Side-chain substitutions in a nanobody directed at gamma-glutamylcyclotransferase

The target, a gamma-glutamylcyclotransferase from Hyphomicrobiales: MTDMIAVFGYGSLVNQATLPPGTPSIPGTLSGFRRAWRIAGKTPIGHTCGLTAEPADGSAIRGTLILYPRSELADLDEREWRYDRHDLDLAAFSPDGDAAAAPTTRIVYRVKREHERWGDEDHPVIQSYVDCVLRGYFERWGVLGVRHFVETTAGWQVPIRRDRAEPRYRRAVRITAEEEDLFDRILAEAGARWID

The starting nanobody: EVQLVESGGGLVQPGGSLRLSCTTSTSNYKIRDMGWYRQAPGKQRELVASILEDGTANYADSMKGRFTISRDNARNTVFLEMNNLTTEDTAVYYCNALVWKTVLILKDYWGQGTQVTVSS

Computed backbone of the complex, before any changes:
Amino acid sequence: MTDMIAVFGYGSLVNQATLPPGTPSIPGTLSGFRRAWRIAGKTPIGHTCGLTAEPADGSAIRGTLILYPRSELADLDEREWRYDRHDLDLAAFSPDGDAAAAPTTRIVYRVKREHERWGDEDHPVIQSYVDCVLRGYFERWGVLGVRHFVETTAGWQVPIRRDRAEPRYRRAVRITAEEEDLFDRILAEAGARWID
Amino acid sequence: EVQLVESGGGLVQPGGSLRLSCTTSTSNYKIRDMGWYRQAPGKQRELVASILEDGTANYADSMKGRFTISRDNARNTVFLEMNNLTTEDTAVYYCNALVWKTVLILKDYWGQGTQVTVSS
């Protein structure tokens, strides 16, 4: 039996298209956290802003637990070099349904102090990344899931760089015109703005 | 271990056609994307076309209408049909595969490249 842990996904990992087909995930709510656009930096696709989770009393975020072999954690930590791995209390995660089989070791990645920096005009959020994330929330929890994602994420003042014509995000997904309109409307209601 | 083997390059006259092929061998890793990039002398490597497991294709704007990408998932093989070739298409063409190394780690792998030369 492989010794398994659970990794809490709160962004693109919620979208099943970012995972191998058939990968099980456990949807639910993580108490005491919010998401934030606070990983501004240079990446292979340019100067961008990434998403992190951060402690926030009275807040809760939806996401998924993804089962992962403990023996492969060192490789995952290396890939997530801008993040620290944090253990989660068992009581912090509330599954949407019956999830009694979930591993008791549960972790979340949040940005390292030295990389924690709000995005700005020079480090925008990438539209193809946001589309991927919102499509994942839409598929899992519908329109209300998309609204909840937006409501529980800080940093919508950081501009969003348009890139649907030529997606920069490596895990970009195809979305419909109706989904584009829906996501853009919800983001606009939250004060998002777009740049080219 | 992941290995990519390209074939089908060579010398062709302007206006001609070539079909590139690339087979990816893995030890049970799942392949998300396969594709072709090219690099002409003195230029940066650029995307030509990519194709998802479900057959969804993406082409660089300059390649649309002349090149067709397809894949055979059973054999982990990707193809590039190149038509109406010009001297501007002369380059080394590289096969690419985007592979889940683990459930959460997605990694690019590259072939060694195959030369396409378009010349009278």

Residues are numbered sequentially along each chain, without an antibody numbering scheme. All structures and binding effects described here are predictions, and none has been measured.

The site combines a hydrophobic patch on the target (V7, L13, I66, Y68, L76), the neighbouring T18–P21 loop and an arginine-rich loop running from A165 to R174. The nanobody's CDR3 covers the patch, while CDR1 and CDR2 meet the loops. Each mutant is compared with its parent, the best design up to that point.

Mutant 1. R32->W in CDR1 with L98->F in CDR3 ranks higher and becomes the parent. W32 gives up a hydrogen bond to the backbone of target A172 but keeps R171 and reaches A17 and T18. F98 adds target R171 to the leucine's contact with R170. Aromatic rings lie well against arginine, and removing a positive charge beside this basic loop may also help.

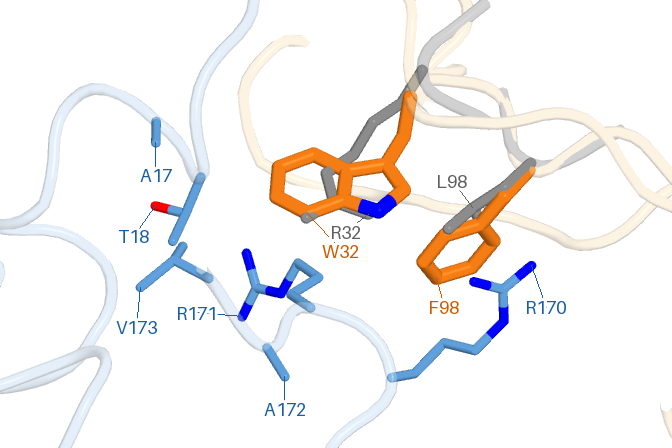
R32->W and L98->F near target A17, T18, R170 and R171, with old side chains gray, new ones orange and target residues blue. The close-ups each come from a single predicted structure, whose polar contacts are dashed; the discussion ignores those that don't recur across predictions.

Mutant 2. Y29->G with W32->Y ranks about level, and the parent stays. Position 29 makes no lasting target contact in either form. Y32 retains target R171 but loses A17 and T18, which suggests that the tryptophan's extra reach is dispensable.

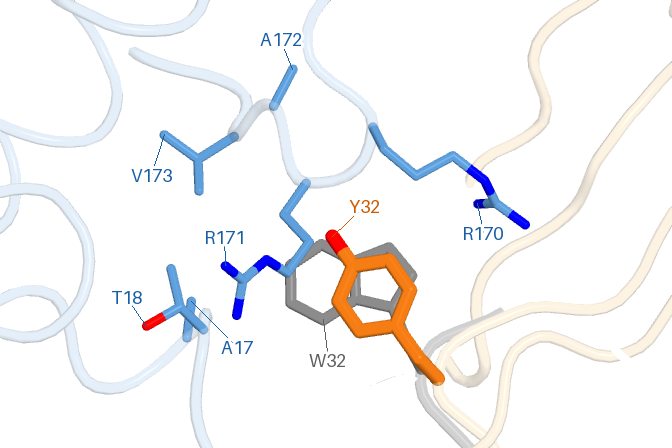
W32->Y near target A17, T18 and R171.

Mutant 3. T102->I with I105->L ranks far lower and is discarded. In the parent, T102 hydrogen-bonds to target Y68, and I105 rests against D75, L76 and R79. Isoleucine cannot make that bond, and leucine branches differently from the residue it replaces. The mutant cannot be placed reliably, so its own contacts are unknown.

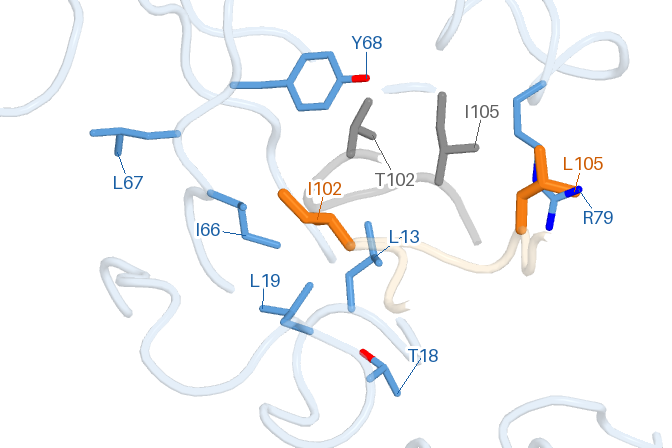
T102->I and I105->L near target Y68 and R79, with the mutant laid onto the parent's pose.

Mutant 4. With T102->V and L106->W, the design ranks far lower and is dropped. V102 touches target Y68 and E72 but lacks the hydroxyl that bonded to Y68. W106 keeps R171, adding L19 and a backbone hydrogen bond to R79. Meanwhile, binder K30 and W100 lose their bonds to the backbone of target P21 and T18, perhaps because the bulky ring displaces the loop.

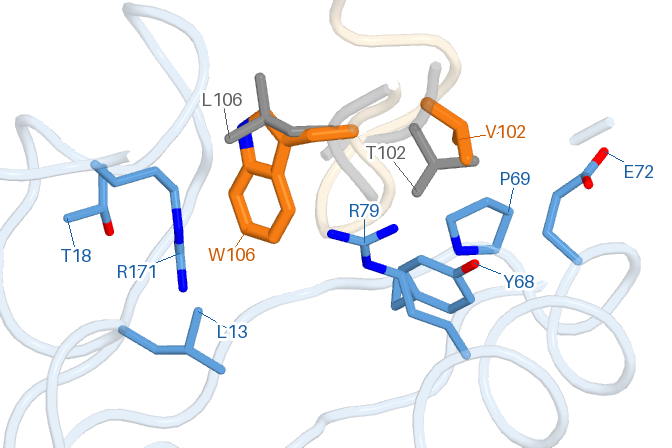
T102->V and L106->W near target Y68, E72, R79 and R171.

Mutant 5. Combining W32->F and V103->P gives a design that ranks higher, and both substitutions are carried forward. F32 touches only target R171, while P103 keeps P20 and Y68 but releases T23. Binder W100 regains target P21, and T102 regains E72. Proline may hold the CDR3 tip in a suitable shape, though its effect is not separated from the phenylalanine's.

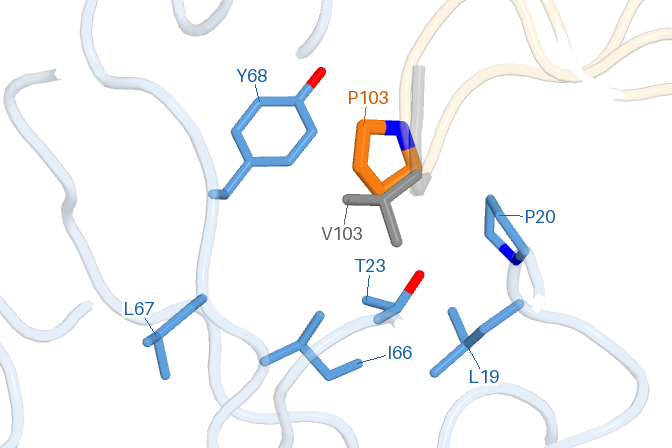
V103->P near target P20, T23 and Y68.

Mutant 6. D33->T with T102->I ranks far lower, leaving the parent unchanged. The pair removes both the salt bridge from D33 to target R170 and the hydrogen bond from T102 to Y68, and no dependable binding position emerges. Every replacement of T102 so far has fared badly, which points to its hydroxyl, although each came with another substitution.

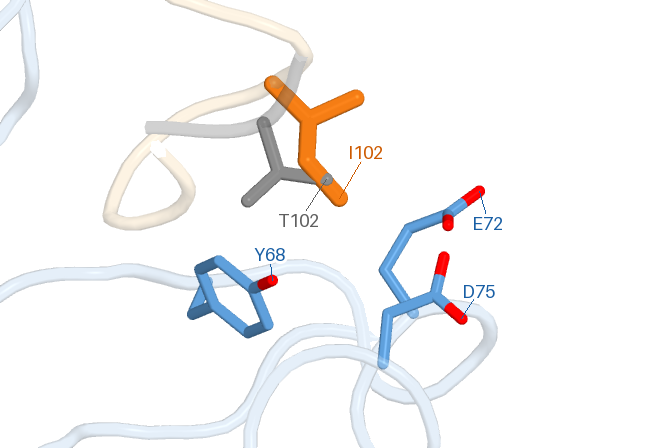
T102->I near target Y68, E72 and D75.

Mutant 7. N58->S in CDR2 with D108->P in CDR3 ranks far lower and is set aside, its placement uncertain. N58 only grazes target R174, whereas D108 forms a salt bridge with R170. Proline removes that charge and restricts the backbone, making it the likelier cause.

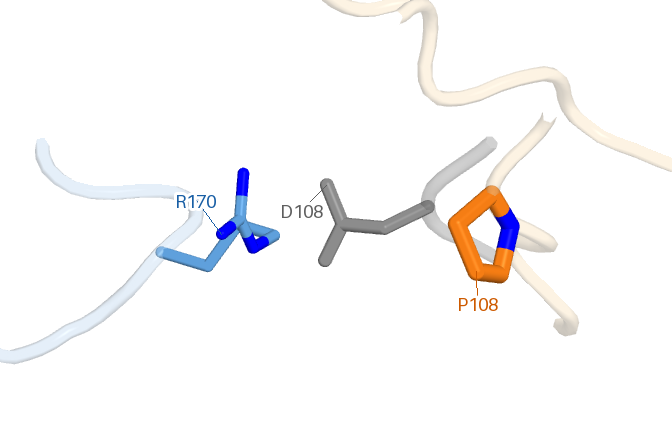
D108->P beside target R170.

Mutant 8. The pair A57->D and I105->M ranks lower and is not kept. D57 retains the backbone hydrogen bond to target R174 and adds a salt bridge, while M105 meets the same D75, L76 and R79 as isoleucine. These contacts do not explain the decline; methionine's greater flexibility is one possibility.

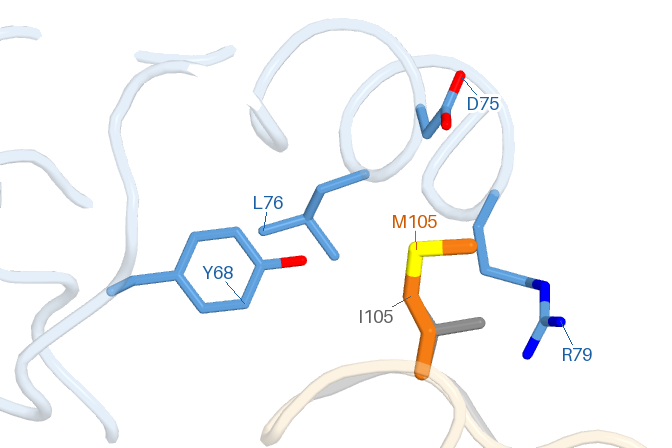
I105->M near target D75, L76 and R79.

Mutant 9. I105->A with L106->V ranks far lower, so the parent stands. Both substitutions shorten side chains that contact the target: I105 at D75, L76 and R79, and L106 at R171. The model finds no convincing arrangement, plausibly because too little nonpolar surface remains to seat CDR3.

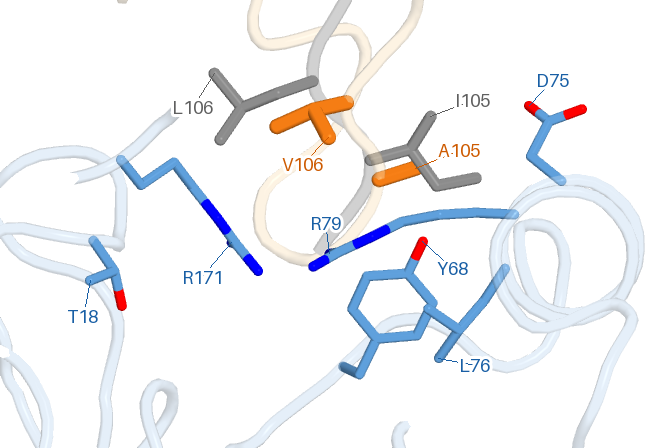
I105->A and L106->V near target D75, L76, R79 and R171.

Mutant 10. T56->S with N58->R ranks higher, and this design takes over as parent. T56 had no stable contact and N58 only brushed target R174; now S56 lies against P167, and R58 against E166 and R168. Binder Y29 gains target P21 and F32 gains T18, while K30 moves its hydrogen bond from P21 to A17. Binder A57 loses its bond to R174, and W100 leaves P21. Broader coverage of the arginine-rich loop by CDR2 may account for the gain.

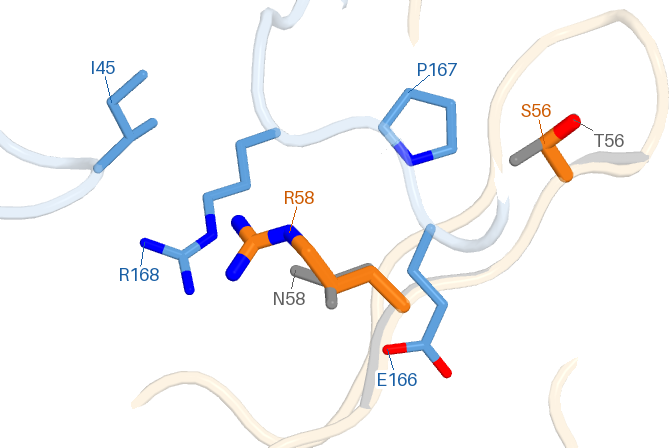
T56->S and N58->R near target E166, P167 and R168, with the old binder laid onto the new pose.

Mutant 11. F32->Y with F98->D ranks far lower and is rejected. Y32 keeps target R171 but loses T18, and D98 replaces ring packing on R170 with a salt bridge. The nanobody shifts, losing contacts with target A17, P21 and P167. Tyrosine at 32 was tolerated in mutant 2, so the aspartate is the stronger suspect: R170 already pairs with binder D33 and D108, and may gain more from nonpolar cover.

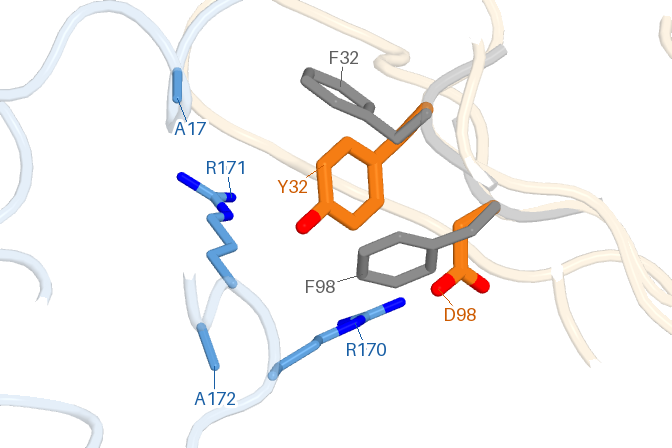
F32->Y and F98->D near target R170 and R171, with the old binder laid onto the new pose.

Mutant 12. Substituting D54->E and F98->L yields a design that ranks far lower and goes no further. E54 keeps the salt bridge to target R174 and trades packing for a backbone hydrogen bond, while L98 still touches R170. Binder Y29 and P103 lose target P21 and P20. These modest changes explain the size of the drop poorly, although a preference for phenylalanine at 98 would agree with mutant 1.

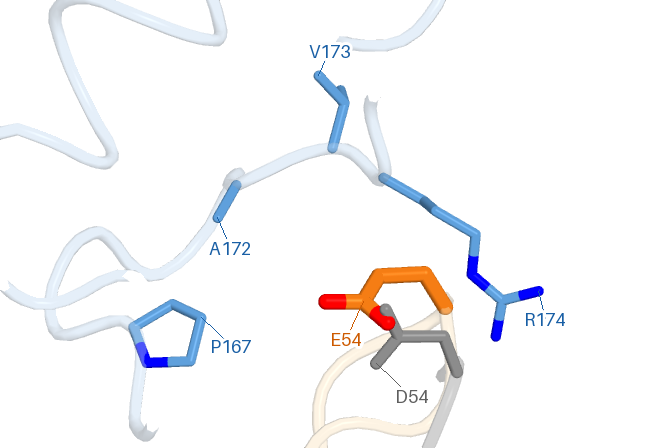
D54->E near target P167 and R174.

Mutant 13. F32->Q with D33->E ranks far lower, and neither is retained. Q32 merely skims target A17, where the ring had covered T18 and R171. E33 preserves the salt bridge to R170 but no longer packs against it. Binder Y29 and L52 lose their contacts, while K30 and W100 return to target P21. Keeping the charge pair is apparently not enough when the surrounding packing goes.

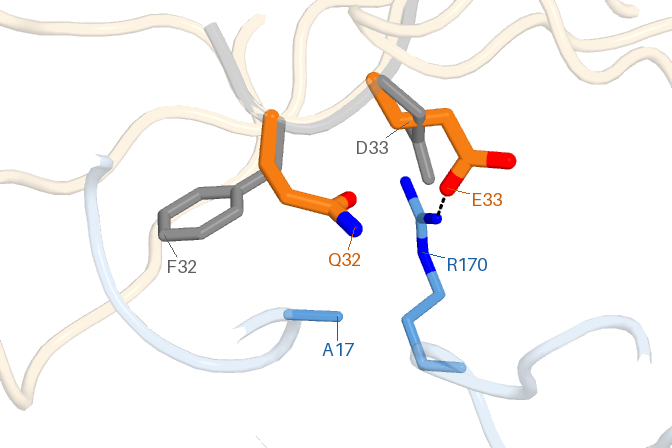
F32->Q and D33->E near target A17 and R170, with the old binder laid onto the new pose.

Mutant 14. F98->S with L104->D ranks far lower and is abandoned, with no trustworthy model of the complex. In the parent, L104 sits among target V7, L13, I66, Y68 and L76, where burying a carboxylate should be costly. Serine also removes the ring that covers target R170.

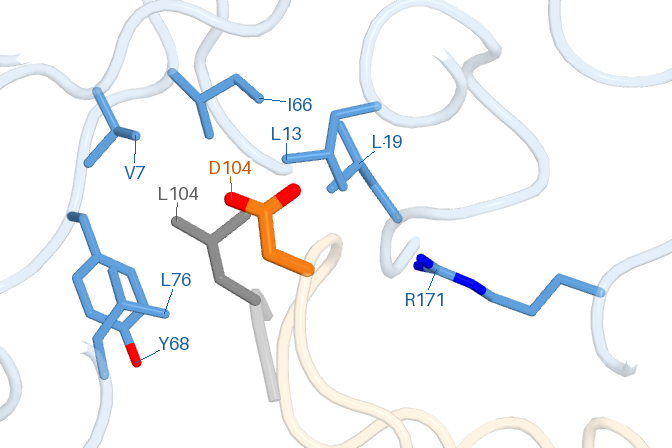
L104->D among target V7, L13, I66, Y68 and L76, with the mutant laid onto the parent's pose.

Mutant 15. D54->E with R58->S ranks far lower, and the parent again remains. No reliable placement is found. Serine is probably too short to reproduce R58's contacts with target E166 and R168. E54 also appeared in mutant 12, hinting that the shorter acid suits target R174 better, though it is never tested alone.

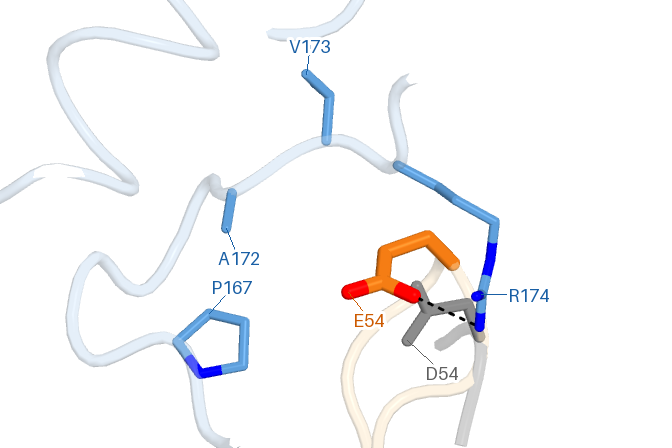
D54->E beside target A172, V173 and R174.

Mutant 16. A57->P with P103->L ranks far lower and is not adopted. Position 57 stays at the fringe, near target E166. L103 keeps P20 and Y68 and adds T23, but binder W100 loses its packing and hydrogen bond at target T18, and K101 loses its salt bridge to D75. This fits the idea that P103 organises the CDR3 tip, although the new proline could also disturb CDR2.

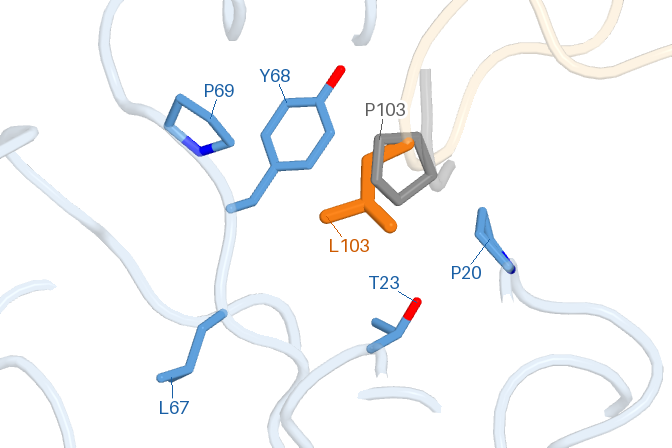
P103->L near target P20, T23 and Y68.

The best design overall is mutant 10, which ranks far higher than the start and has a confidently predicted interface. It carries R32->F, T56->S, N58->R, L98->F and V103->P.

Its sequence: EVQLVESGGGLVQPGGSLRLSCTTSTSNYKIFDMGWYRQAPGKQRELVASILEDGSARYADSMKGRFTISRDNARNTVFLEMNNLTTEDTAVYYCNAFVWKTPLILKDYWGQGTQVTVSS

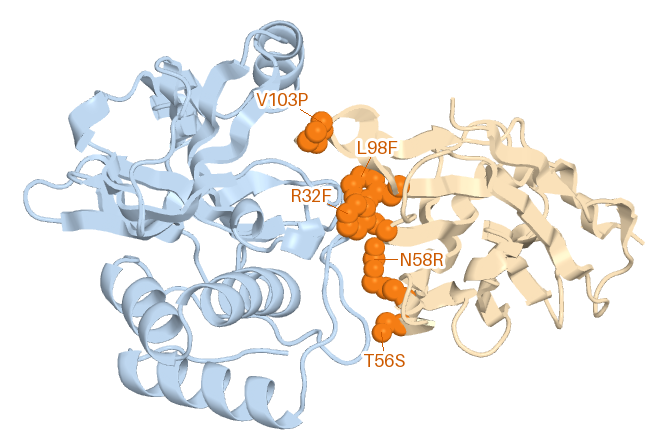
The final complex, with the target pale blue, the binder pale orange and side chains that differ from the start as orange spheres.

Since all substitutions came in pairs, preferences at single positions remain inferences. The predictions favor a CDR3 with leucine at 104 in the target's hydrophobic patch, isoleucine at 105 against L76 and R79, and leucine at 106 beside R171. Binder T102 supplies a hydroxyl to target Y68, while W100 and P103 cover the T18–P20 stretch.

At the target's arginine-rich loop, they favor rings and short acids together: aromatic residues at binder positions 32 and 98 against R171 and R170, aspartates at 33 and 108 for R170, and another at 54 for R174. Binder S56 and R58 extend the interface across target E166–R168. The changes to avoid, on these predictions, are charge at 98 or 104, loss of the hydroxyl at 102, longer acids at 33 or 54, and reshaped side chains at 103, 105 or 106. An added salt bridge does not by itself improve predicted binding.